Antibody mutations at the surface of a Paenibacillus DUF4878 protein

The surface covered by this antibody ran across several strands of the target and onto a neighbouring helix, mixing aromatic and aliphatic side chains with charged ones. The target was a DUF4878 domain-containing protein from Paenibacillus, possibly just one domain of it, and the binder was an antibody Fv.

Target sequence: MHIQNKDSRLDFETFKETLTNDPLIKYKINGSSKINKEAYYVSVHINKDGEEIDHKFYVKKIDGKWKIVF

Starting heavy and light chains: VH: QVQLVQSGAEVKKPGASVKVSCKASGYTLYINIMNWVRQAPGQGLEWMGWIVDFFGNANYAQKVQGRVTMTADTSTSTAYMDLRSLRSDDTAVYYCARATNPKRGGSWNVMAVWGQGTTVTVSS VL: DIVMTQTPLSLSVTPGQPASISCKSSQSVVRPPDHVLLYWYLQKPGQPPQLLIYEASNRFSGVPDRFSGSGSGTDFTLKISRVEAEDVGIYYCMQTLETPYTFGQGTKVEIK

Computed backbone of the complex, before any changes:
């Protein structure tokens, strides 16, 4: 997959949709930790073709939408 | 584990472009960030940007904004950094760097594995 | 931009003696509540940088236990309890709290 430069922040809904649509990926949101009303840590369990990992994403509300901040 | 192998040295004239490749091996996990860092002769490290290799989102340092494009080809596990309109002060060693295989939790945008570097020389 | 300031910029150490490097950031590099996004690298002569310490205090895999990191907020320290010949190089601190990611100026460590 060739990827052009896009918005530096990833919309959290787009993140979920992309993982849902990938046939090699199963994922589950394990929980979240509130930092304040505009920021959370979100724990995501990802199974990619038998490999399992837990990622903790920093998610902030930016311009009315929840975005992953890398 | 993960190894990053970069393309070879380049000599360019001002105004030209350079495209450096960075091939990853031994690591198949997705949703990873490839960083690009450069180092001018005798100088410190300067972060140029990153790309999320699965989603295509990128962030570029202001100094190179508008002149750089970072891309990734997941089918070949190769990332690219294309720097255009080269100037003499772009002379540097260019590195790619990314996380290793994350085990559980913790930071996954960690520059833990580095390529060997690609020397780009811009001179008349 | 977050400015990372290292002191000293150069350090000449007798083998077997300790070394200490300070890194101060212009603003906190802690993502609330307590996720410290501060890293230490060593660049040996002629080599790419290698990760030593992640998140202020955690040794990366394979890093000898003579290396330790400490600090929080804006003040961080890398310590080498007994400097060896293979520790020669330039040490950098780096933050990833916000882009652009920034490095300190580097601290050159030499054996005398």
């Amino acid at each position: 997959m060739h990827i052009q430069n896009k918005d530096s922040r990833l919309d959290f809904e787009t993140f979920k949709e992309t993982l849902t649509n990938d046939p090699l990926i199963k994922y589950k949101i394990n929980g979240s930790s509130k930092i304040n009303k505009e920021a959370y840590y979100v724990s995501v369990h990802i199974n990619k073709d038998g490999e399992e990992i837990d990622h903790k994403f920093y998610v902030k509300k930016i311009d009315g939408k929840w975005k992953i901040v890398f | 584990q993960v190894q990053l192998v970069q393309s070879g040295a380049e000599v360019k004239k001002p105004g030209a472009s350079v495209k450096v490749s960075c091939k990853a091996s031994g690591y198949t996990l997705y949703i990873n960030i490839m960083n690009w860092v450069r180092q001018a002769p005798g100088q410190g490290l300067e972060w140029m940007g990153w790309i999320v290799d699965f989603f295509g989102n990128a962030n570029y340092a202001q100094k190179v904004q508008g002149r750089v494009t970072m891309t990734a080809d997941t089918s070949t596990s190769t990332a690219y950094m294309d720097l255009r309109s080269l100037r003499s002060d772009d002379t540097a060693v260019y590195y790619c760097a990314r996380a290793t295989n994350p085990k559980r939790g913790g930071s996954w945008n960690v520059m833990a594995v580095w390529g060997q570097g690609t020397t780009v020389t811009v001179s008349s | 931009d977050i400015v990372m300031t290292q002191t000293p910029l150069s350090l000449s150490v007798t083998p077997g003696q300790p070394a200490s490097i300070s890194c101060k950031s212009s603003q906190s590099v802690v993502r609330p509540p307590d996720h410290v996004l501060l890293y230490w690298y060593l660049q040996k002569p002629g080599q790419p940088p290698q990760l030593l310490i992640y998140e202020a205090s955690n040794r990366f895999s394979g890093v000898p236990d003579r290396f330790s990191g400490s600090g929080s907020g804006t003040d961080f320290t890398l310590k080498i309890s007994r400097v060896e010949a293979e520790d020669v190089g330039i040490y950098y601190c780096m933050q990833t709290l916000e882009t652009p990611y920034t490095f300190g100026q580097g601290t050159k460590v030499e054996i005398k």

Numbering is sequential along each chain and follows no antibody scheme. Nothing was measured in a lab: every structure and every outcome was computed.

Variant 1. We began with heavy-chain Val52Thr + Asp53Thr + Trp108Tyr and light-chain Arg31Lys. Val52 lay against target Phe70, Trp108 against target His55, Phe57 and Phe70, and Arg31 against target Tyr41 and Tyr58; Asp53 had no regular partner. Carrying these mutations, the antibody was predicted to bind more weakly than the starting design. It could not be placed reliably on the target, so the cause stayed unclear.

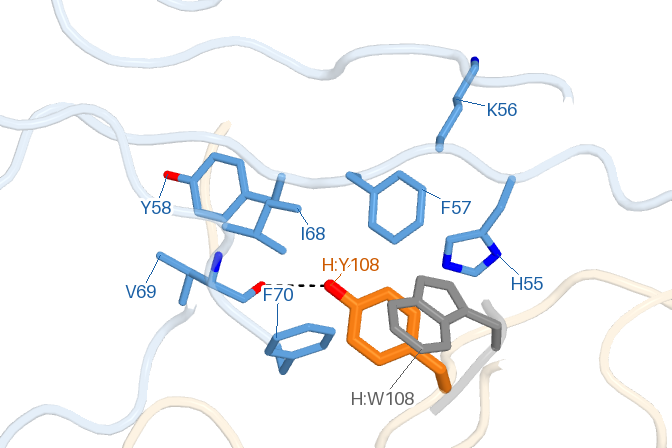
Heavy-chain Trp108Tyr near target His55, Phe57 and Phe70, with the old side chain gray, the new one orange and target residues blue. Each close-up shows one of several predicted models, with close polar atoms joined by dashes; some don't hold up in repeat predictions, and the text doesn't count them.

Variant 2. Next came heavy-chain Phe54Leu + Gly56Ile and light-chain Arg31Lys. In CDR-H2, Phe54 touched Thr18 on the target's helix, while Gly56 made no lasting contact. By the model's reckoning, this variant bound more weakly than the starting design, and again its position was uncertain. The shared Arg31Lys was a suspect, since lysine lacks the flat guanidinium group that stacks well on tyrosines, but it was never tested alone.

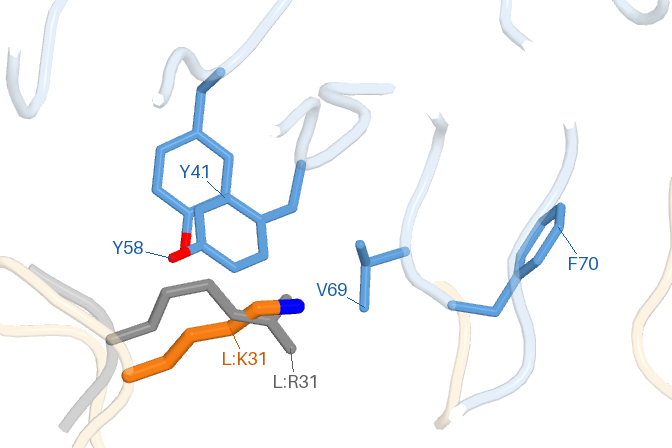
Light-chain Arg31Lys near target Tyr41 and Tyr58.

Variant 3. This combined heavy-chain Tyr30Ile + Asn109Tyr with light-chain His35Tyr. Tyr30 rested on target Lys48, Asn109 grazed target Phe70, and His35 grazed target Tyr41. Predicted recognition of the target was better, and all three mutations were carried forward. Ile30 reached target Ile46 as well as Lys48, Tyr109 hydrogen-bonded to target His55 and lay against Phe70, and Tyr35 settled on target Tyr41. Fuller hydrophobic and aromatic contact probably helped, as may new backbone hydrogen bonds from heavy-chain Gly106 to target His55 and Lys56.

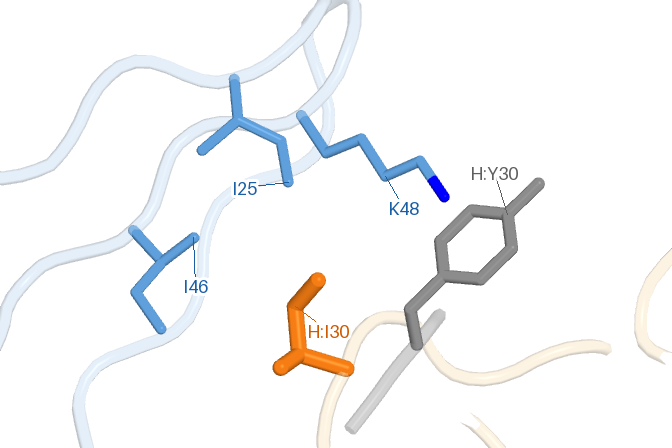
Heavy-chain Tyr30Ile near target Ile25, Ile46 and Lys48.

Variant 4. We turned to heavy-chain Trp50Arg + Asn57Tyr + Gly105Glu. Trp50 covered target Ser8 and Phe70, Asn57 hydrogen-bonded to the backbone of target Asp7 and Arg9, and Gly105 paired with the backbone of target Asp54. The computed effect on binding was negative. The antibody shifted, those hydrogen bonds disappeared, and Arg50 only brushed the old partners. A charged side chain was probably a poor substitute for an indole beside Phe70.

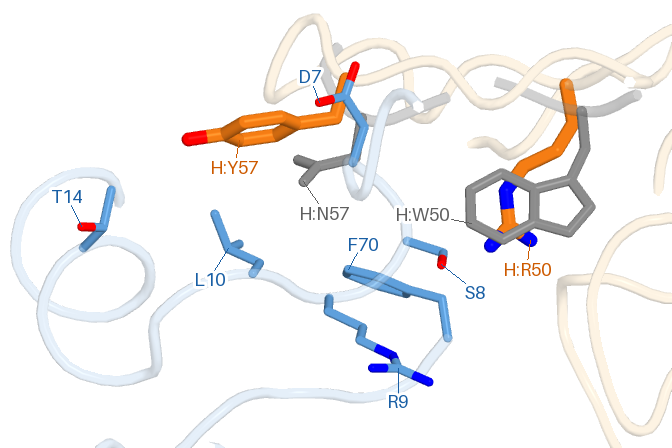
Heavy-chain Asn57Tyr + Trp50Arg near target Asp7, Ser8, Arg9 and Phe70.

Variant 5. Here we had heavy-chain Ile33Trp + Phe54Trp and light-chain Tyr101Arg. Ile33 leaned on target Phe70, which Tyr101 just reached, and Phe54 skimmed target Thr18, Leu19 and Ile25. The variant was probably a weaker binder than the best design so far. The antibody moved, Trp33 lost Phe70, and Trp54 took up target Ile46 as heavy-chain Ile30 left it. The tryptophans may have been too bulky for the existing fit.

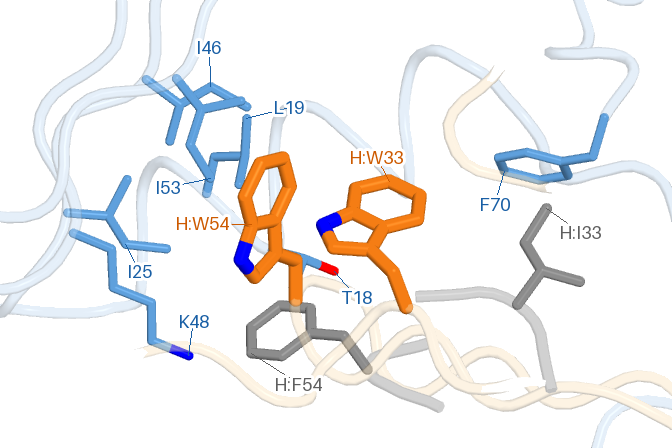
Heavy-chain Phe54Trp + Ile33Trp near target Ile46, Lys48 and Phe70.

Variant 6. In heavy-chain Tyr27Arg + Phe54Asn + Gly106Leu, Tyr27 had lightly touched target Lys48 and Glu51, Phe54 had skimmed the helix, and Gly106 had hydrogen-bonded to target His55 and Lys56. The model rated binding about equal to the best design so far, and nothing was kept. Arg27 formed a salt bridge with Glu51, Asn54 made no lasting contact, and Leu106 traded its hydrogen bonds for side-chain contact with target Tyr41 and Lys56. Gains and losses may have cancelled.

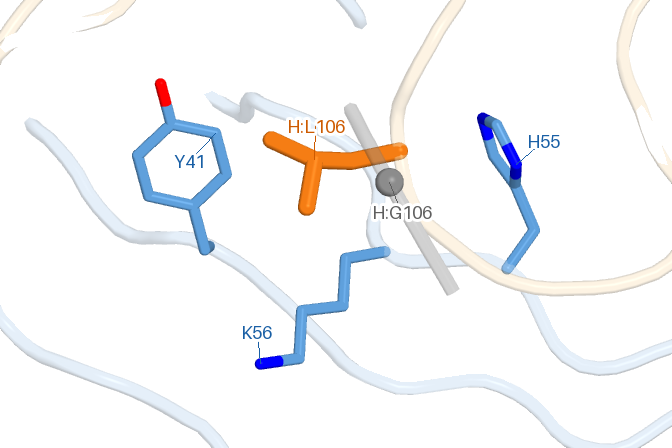
Heavy-chain Gly106Leu near target Tyr41, His55 and Lys56.

Variant 7. Heavy-chain Gly105Tyr + Ser107Thr + Tyr109Phe all lay in CDR-H3. Gly105 paired with target Asp54, Ser107 touched target Tyr41 and Lys56, and Tyr109 hydrogen-bonded to target His55. Predicted recognition was intact but no better, so the design stayed as it was. Tyr105 lost Asp54, Thr107 kept Lys56, and Phe109 still lay against target His55 and Phe70. The ring at 109 therefore seemed to matter more than its hydroxyl.

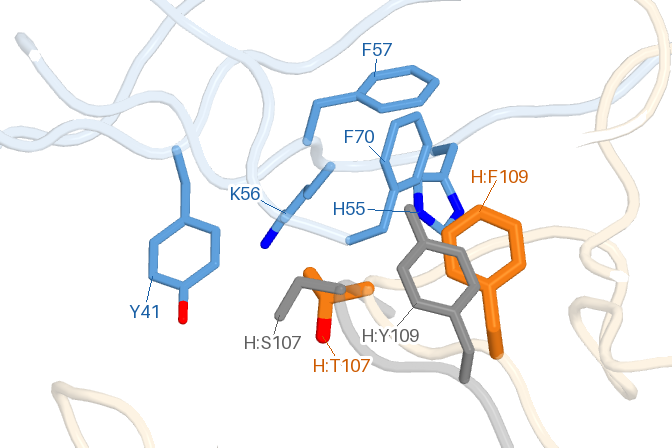
Heavy-chain Tyr109Phe + Ser107Thr near target His55, Lys56 and Phe70.

Variant 8. Then came heavy-chain Ile31Met + Asn59Thr + Gly105Asn + Ser107Glu. The old residues met target Phe57, Ser8, Asp54, and Tyr41 with Lys56, respectively. The modelled effect on binding was negative. Met31 and Thr59 kept their partners, but Asn105 and Glu107 had none, and heavy-chain Tyr109 came off target His55. Since variant 7 had tolerated losing the Asp54 bond, the wider loosening of CDR-H3 was a likelier cause.

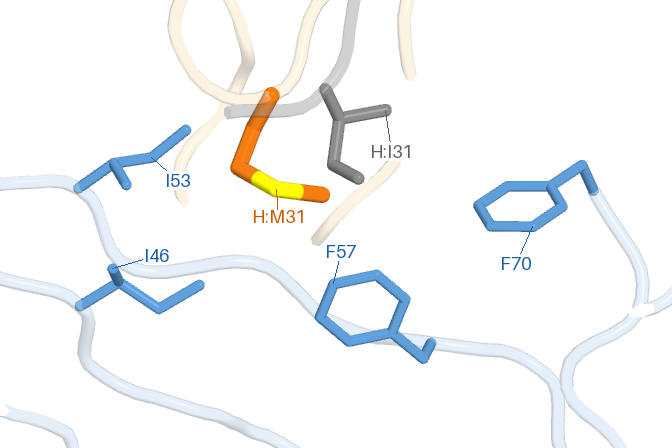
Heavy-chain Ile31Met near target Ile46, Ile53 and Phe57.

Variant 9. This joined heavy-chain Asn57Ile + Ala58Gln to light-chain Arg31Met. Asn57 bonded to the backbone of target Asp7 and Arg9, Ala58 touched target Asn5, and Arg31 lay on target Tyr41 and Tyr58 while bonding to the Phe70 backbone. With these mutations, predicted binding weakened. Ile57 rested on target Ser8 and Leu10, Gln58 made only glancing contact, and Met31 retained just Tyr58. Methionine could not replace arginine's hydrogen bonding, which plausibly contributed.

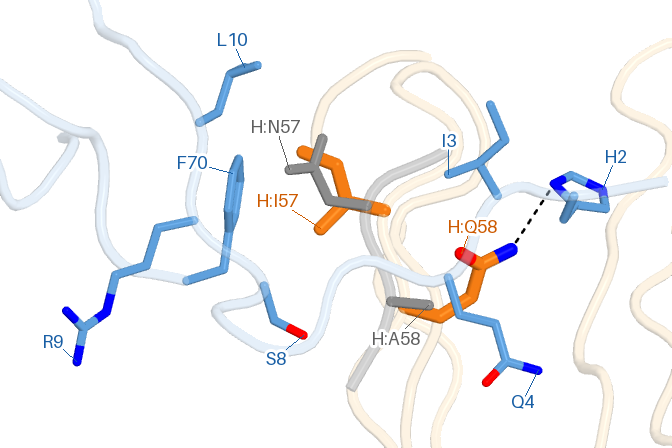
Heavy-chain Asn57Ile + Ala58Gln near target Ser8, Arg9 and Leu10.

Variant 10. Heavy-chain Ile31Thr + Phe55Val + Asn57Ser shortened three side chains. Ile31 touched target Phe57, Phe55 spanned target Leu10, Phe15 and Thr18, and Asn57 also met Leu10. By the model's reckoning, binding fell below the best design so far. Thr31 lost Phe57, Val55 lost Leu10, and the antibody shifted, with Ser57 pairing with the backbone of target Ile3. The smaller side chains probably left hydrophobic surface poorly covered.

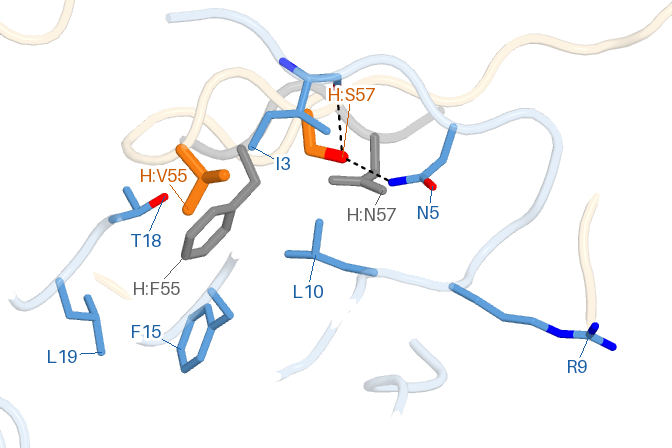
Heavy-chain Phe55Val + Asn57Ser near target Ile3, Leu10, Phe15 and Thr18.

Variant 11. We moved to heavy-chain Gly56Pro and light-chain Pro33Gly + Tyr35Asn. Gly56 brushed target Ile3 and Gln4, while in CDR-L1 Pro33 lay on target Ile35 and Tyr41, and Tyr35 on Tyr41. Recognition was predicted to be poorer. The antibody shifted, Pro56 found no partner, and Gly33 scarcely reached the target. Asn35 hydrogen-bonded to Tyr41, which apparently did not make up for removing two rings from that patch.

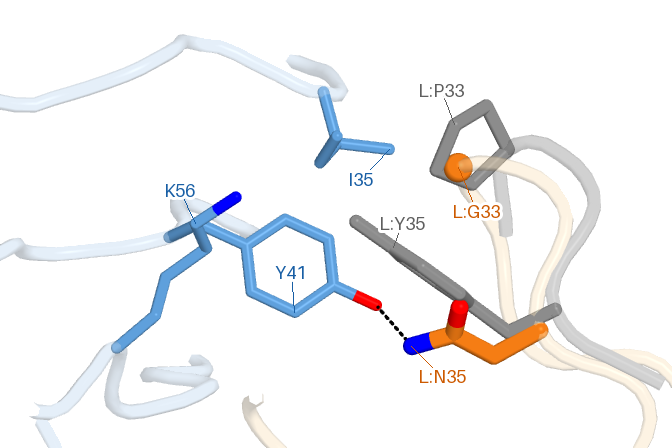
Light-chain Pro33Gly + Tyr35Asn near target Ile35 and Tyr41.

Variant 12. The mutations were heavy-chain Ile30Asn + Ile31Leu + Gly106His + Ser107Phe. Ile30 covered target Ile46 and Lys48, Ile31 met target Phe57, and Gly106 and Ser107 lay by target Lys56. The computed effect on binding was negative. Leu31 gained neighbours and Phe107 moved to target His55, but Asn30 left its patch and His106 lost the backbone hydrogen bonds. Polar asparagine was probably ill suited to covering Ile46.

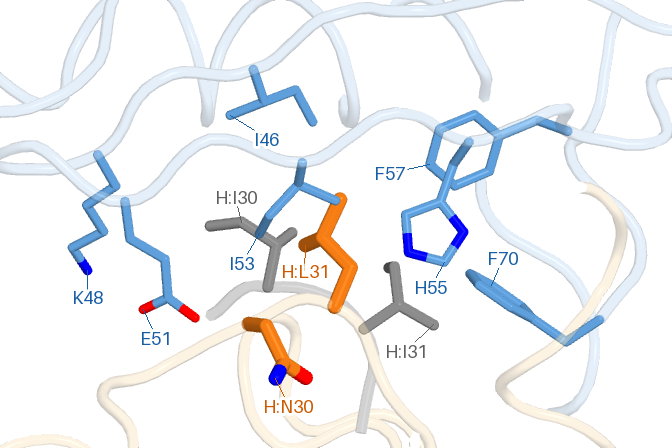
Heavy-chain Ile31Leu + Ile30Asn near target Ile46, Lys48 and Phe57.

Variant 13. This paired heavy-chain Asn32Ser + Phe54Leu + Ser107Pro with light-chain Pro33Phe. Asn32 had no regular partner, Phe54 skimmed the helix, Ser107 touched target Tyr41 and Lys56, and Pro33 lay on target Ile35 and Tyr41. So equipped, the antibody was predicted to bind more strongly, and all four mutations were kept. Phe33 extended its coverage to target Ser33, and light-chain Pro32 gained target Ile35 and Tyr58. Pro107 stayed on Lys56, Leu54 touched only lightly, and Ser32 remained unengaged. Broader CDR-L1 contact and a stiffer CDR-H3 were plausible reasons.

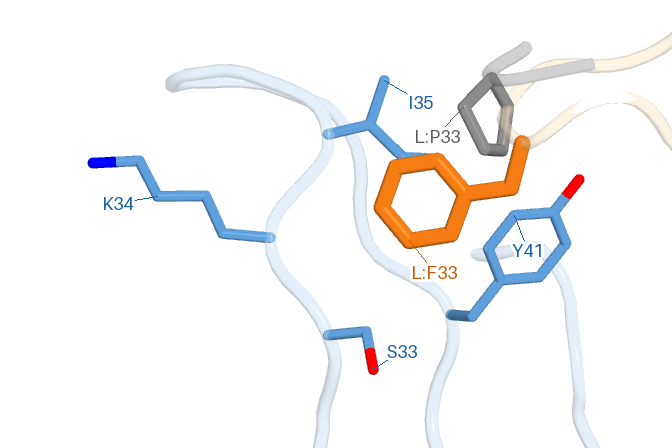
Light-chain Pro33Phe near target Ser33, Ile35 and Tyr41.

Variant 14. In heavy-chain Thr28Ile + Ala58Thr + Asn101Thr, Thr28 had grazed target Glu51, Ala58 had grazed target Ser8, and Asn101 had hydrogen-bonded to target His55. The model judged this as good a binder as the best design so far, which stayed in place. Ile28 and Thr58 remained peripheral, and Thr101 touched His55 without the hydrogen bond, suggesting that the bond was dispensable.

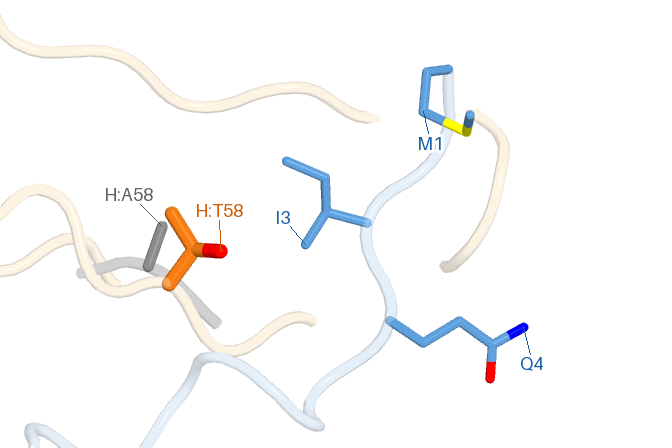
Heavy-chain Ala58Thr near target Met1, Ile3 and Gln4.

Variant 15. Next were heavy-chain Ile30Leu + Asn57His and light-chain Phe33Asn + Tyr101Phe. Ile30 now reached target Ile46, Asn47, Lys48, Glu51 and Ile53, and Phe33 covered target Ser33, Ile35 and Tyr41. Asn57 bonded to the target's Arg9 backbone, and Tyr101 grazed target Phe70. Predicted recognition was far poorer. His57 preserved the bond, but Leu30 held only Ile46 and Lys48, Asn33 held only Tyr41, and Phe101 lost contact. Thinning two hydrophobic patches at once may explain the large drop.

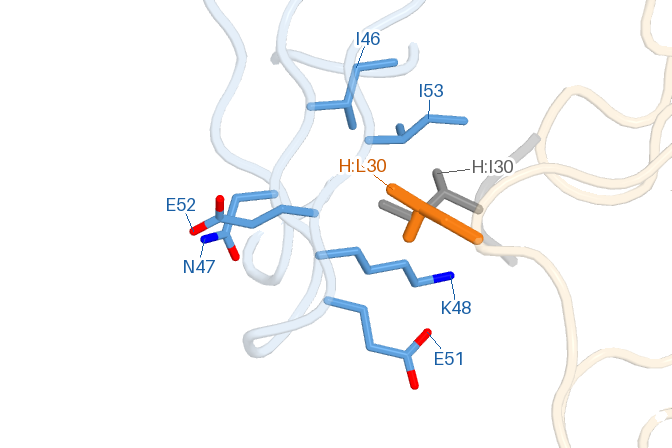
Heavy-chain Ile30Leu near target Ile46, Lys48, Glu51 and Ile53.

Variant 16. We then had heavy-chain Leu29Pro + Asn57Leu + Thr100Ser. Leu29 touched target Glu51, Asn57 met target Arg9 and Leu10, and Thr100 had no regular partner. The modelled effect on binding was positive, and all three mutations were carried forward. Pro29 and Ser100 made no steady contact, while Leu57 gave up the hydrogen bond and lay against target Asn5 and Phe70. Heavy-chain Leu54 and Phe55 both gained target Leu19. A snugger hydrophobic cluster probably helped, though the isoleucine in variant 9 suggested that hydrophobicity at 57 was no guarantee.

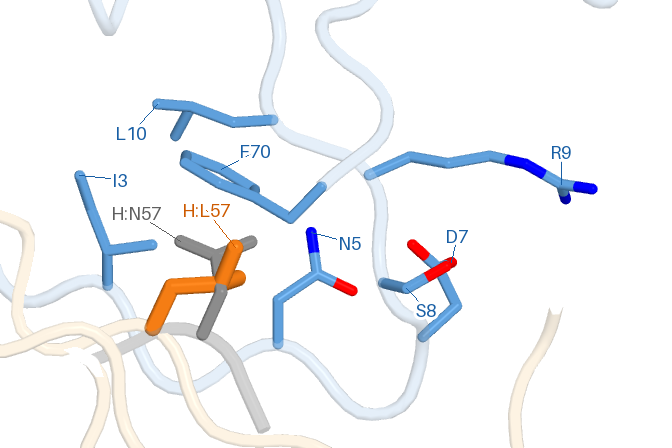
Heavy-chain Asn57Leu near target Asn5, Arg9, Leu10 and Phe70.

Variant 17. This combined heavy-chain Tyr27Arg + Gly106Gln + Pro107Asp with light-chain Pro32Phe. Tyr27 hydrogen-bonded to target Glu51 and Gly106 to target His55; Pro107 lay on target Tyr41 and Lys56, and Pro32 on target Ile35 and Tyr58. The variant was probably a weaker binder than the best design so far. Arg27 again formed its salt bridge, but the antibody shifted, Gln106 and Asp107 disengaged, and Phe32 touched only Tyr41. As in variant 8, an acid at 107 found no partner despite nearby Lys56, suggesting that close fit counted for more than charge.

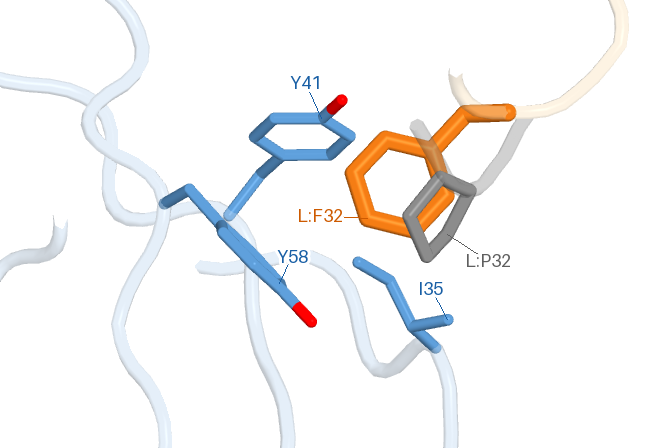
Light-chain Pro32Phe near target Ile35, Tyr41 and Tyr58.

Variant 18. In heavy-chain Phe55Leu + Gly56Glu + Gly106Ala, Phe55 had spanned target Leu10, Phe15, Thr18, Leu19 and Phe70. Gly56 had brushed target Ile3 and Gln4, and Gly106 had bonded to target His55. By the model's reckoning, binding was weaker than in the best design so far. Leu55 kept only Phe15 and Phe70, and Ala106 lost its hydrogen bond, although Glu56 gained one to target Arg9. Like valine earlier, leucine seemed too small to replace the ring.

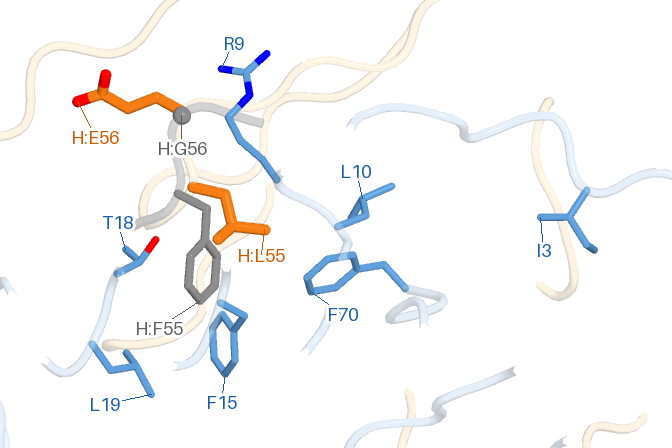
Heavy-chain Phe55Leu + Gly56Glu near target Arg9, Leu10, Phe15 and Leu19.

The best design overall was variant 16, which included the mutations of variants 3 and 13. It was predicted to bind far better than the starting design, with a confidently modelled interface.

Final sequences: VH: QVQLVQSGAEVKKPGASVKVSCKASGYTPIISIMNWVRQAPGQGLEWMGWIVDLFGLANYAQKVQGRVTMTADTSTSTAYMDLRSLRSDDTAVYYCARASNPKRGGPWYVMAVWGQGTTVTVSS VL: DIVMTQTPLSLSVTPGQPASISCKSSQSVVRPFDYVLLYWYLQKPGQPPQLLIYEASNRFSGVPDRFSGSGSGTDFTLKISRVEAEDVGIYYCMQTLETPYTFGQGTKVEIK

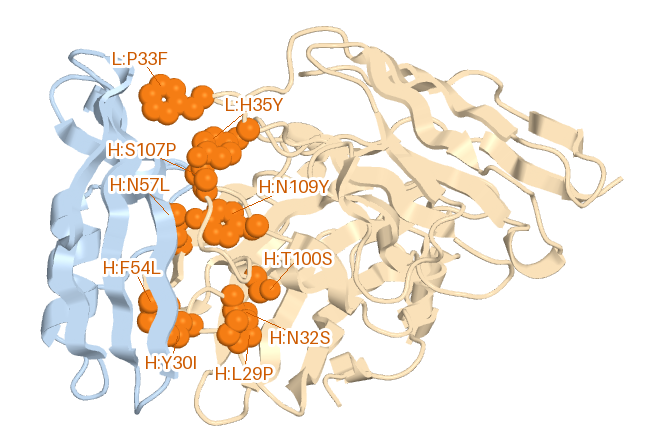
The final complex, with the target pale blue, the binder pale orange and side chains that differ from the start as orange spheres.

So what did this target want? Mutations always came in groups, so each preference is an inference. The predictions favored hydrophobic cover around target Phe70 and the helix, from heavy-chain Ile33, Trp50, Val52, Leu54, Leu57 and a full aromatic ring at 55. On the strands, they favored isoleucines at heavy-chain 30 and 31 against target Ile46, Ile53 and Phe57, a compact uncharged residue at 107 beside target Lys56, and an aromatic ring at 109 against target His55 and Phe70. Around target Ile35, Tyr41 and Tyr58, they favored light-chain Arg31, Pro32, Phe33 and Tyr35.

The predictions argued against acids at heavy-chain 107, smaller side chains at 55, and replacing heavy-chain Gly56 or light-chain Arg31. Heavy-chain Gly106 was safest left alone, although one variant tolerated leucine there. An added salt bridge to target Glu51 never came with a predicted gain, whereas closer coverage of the hydrophobic patches accompanied each improvement.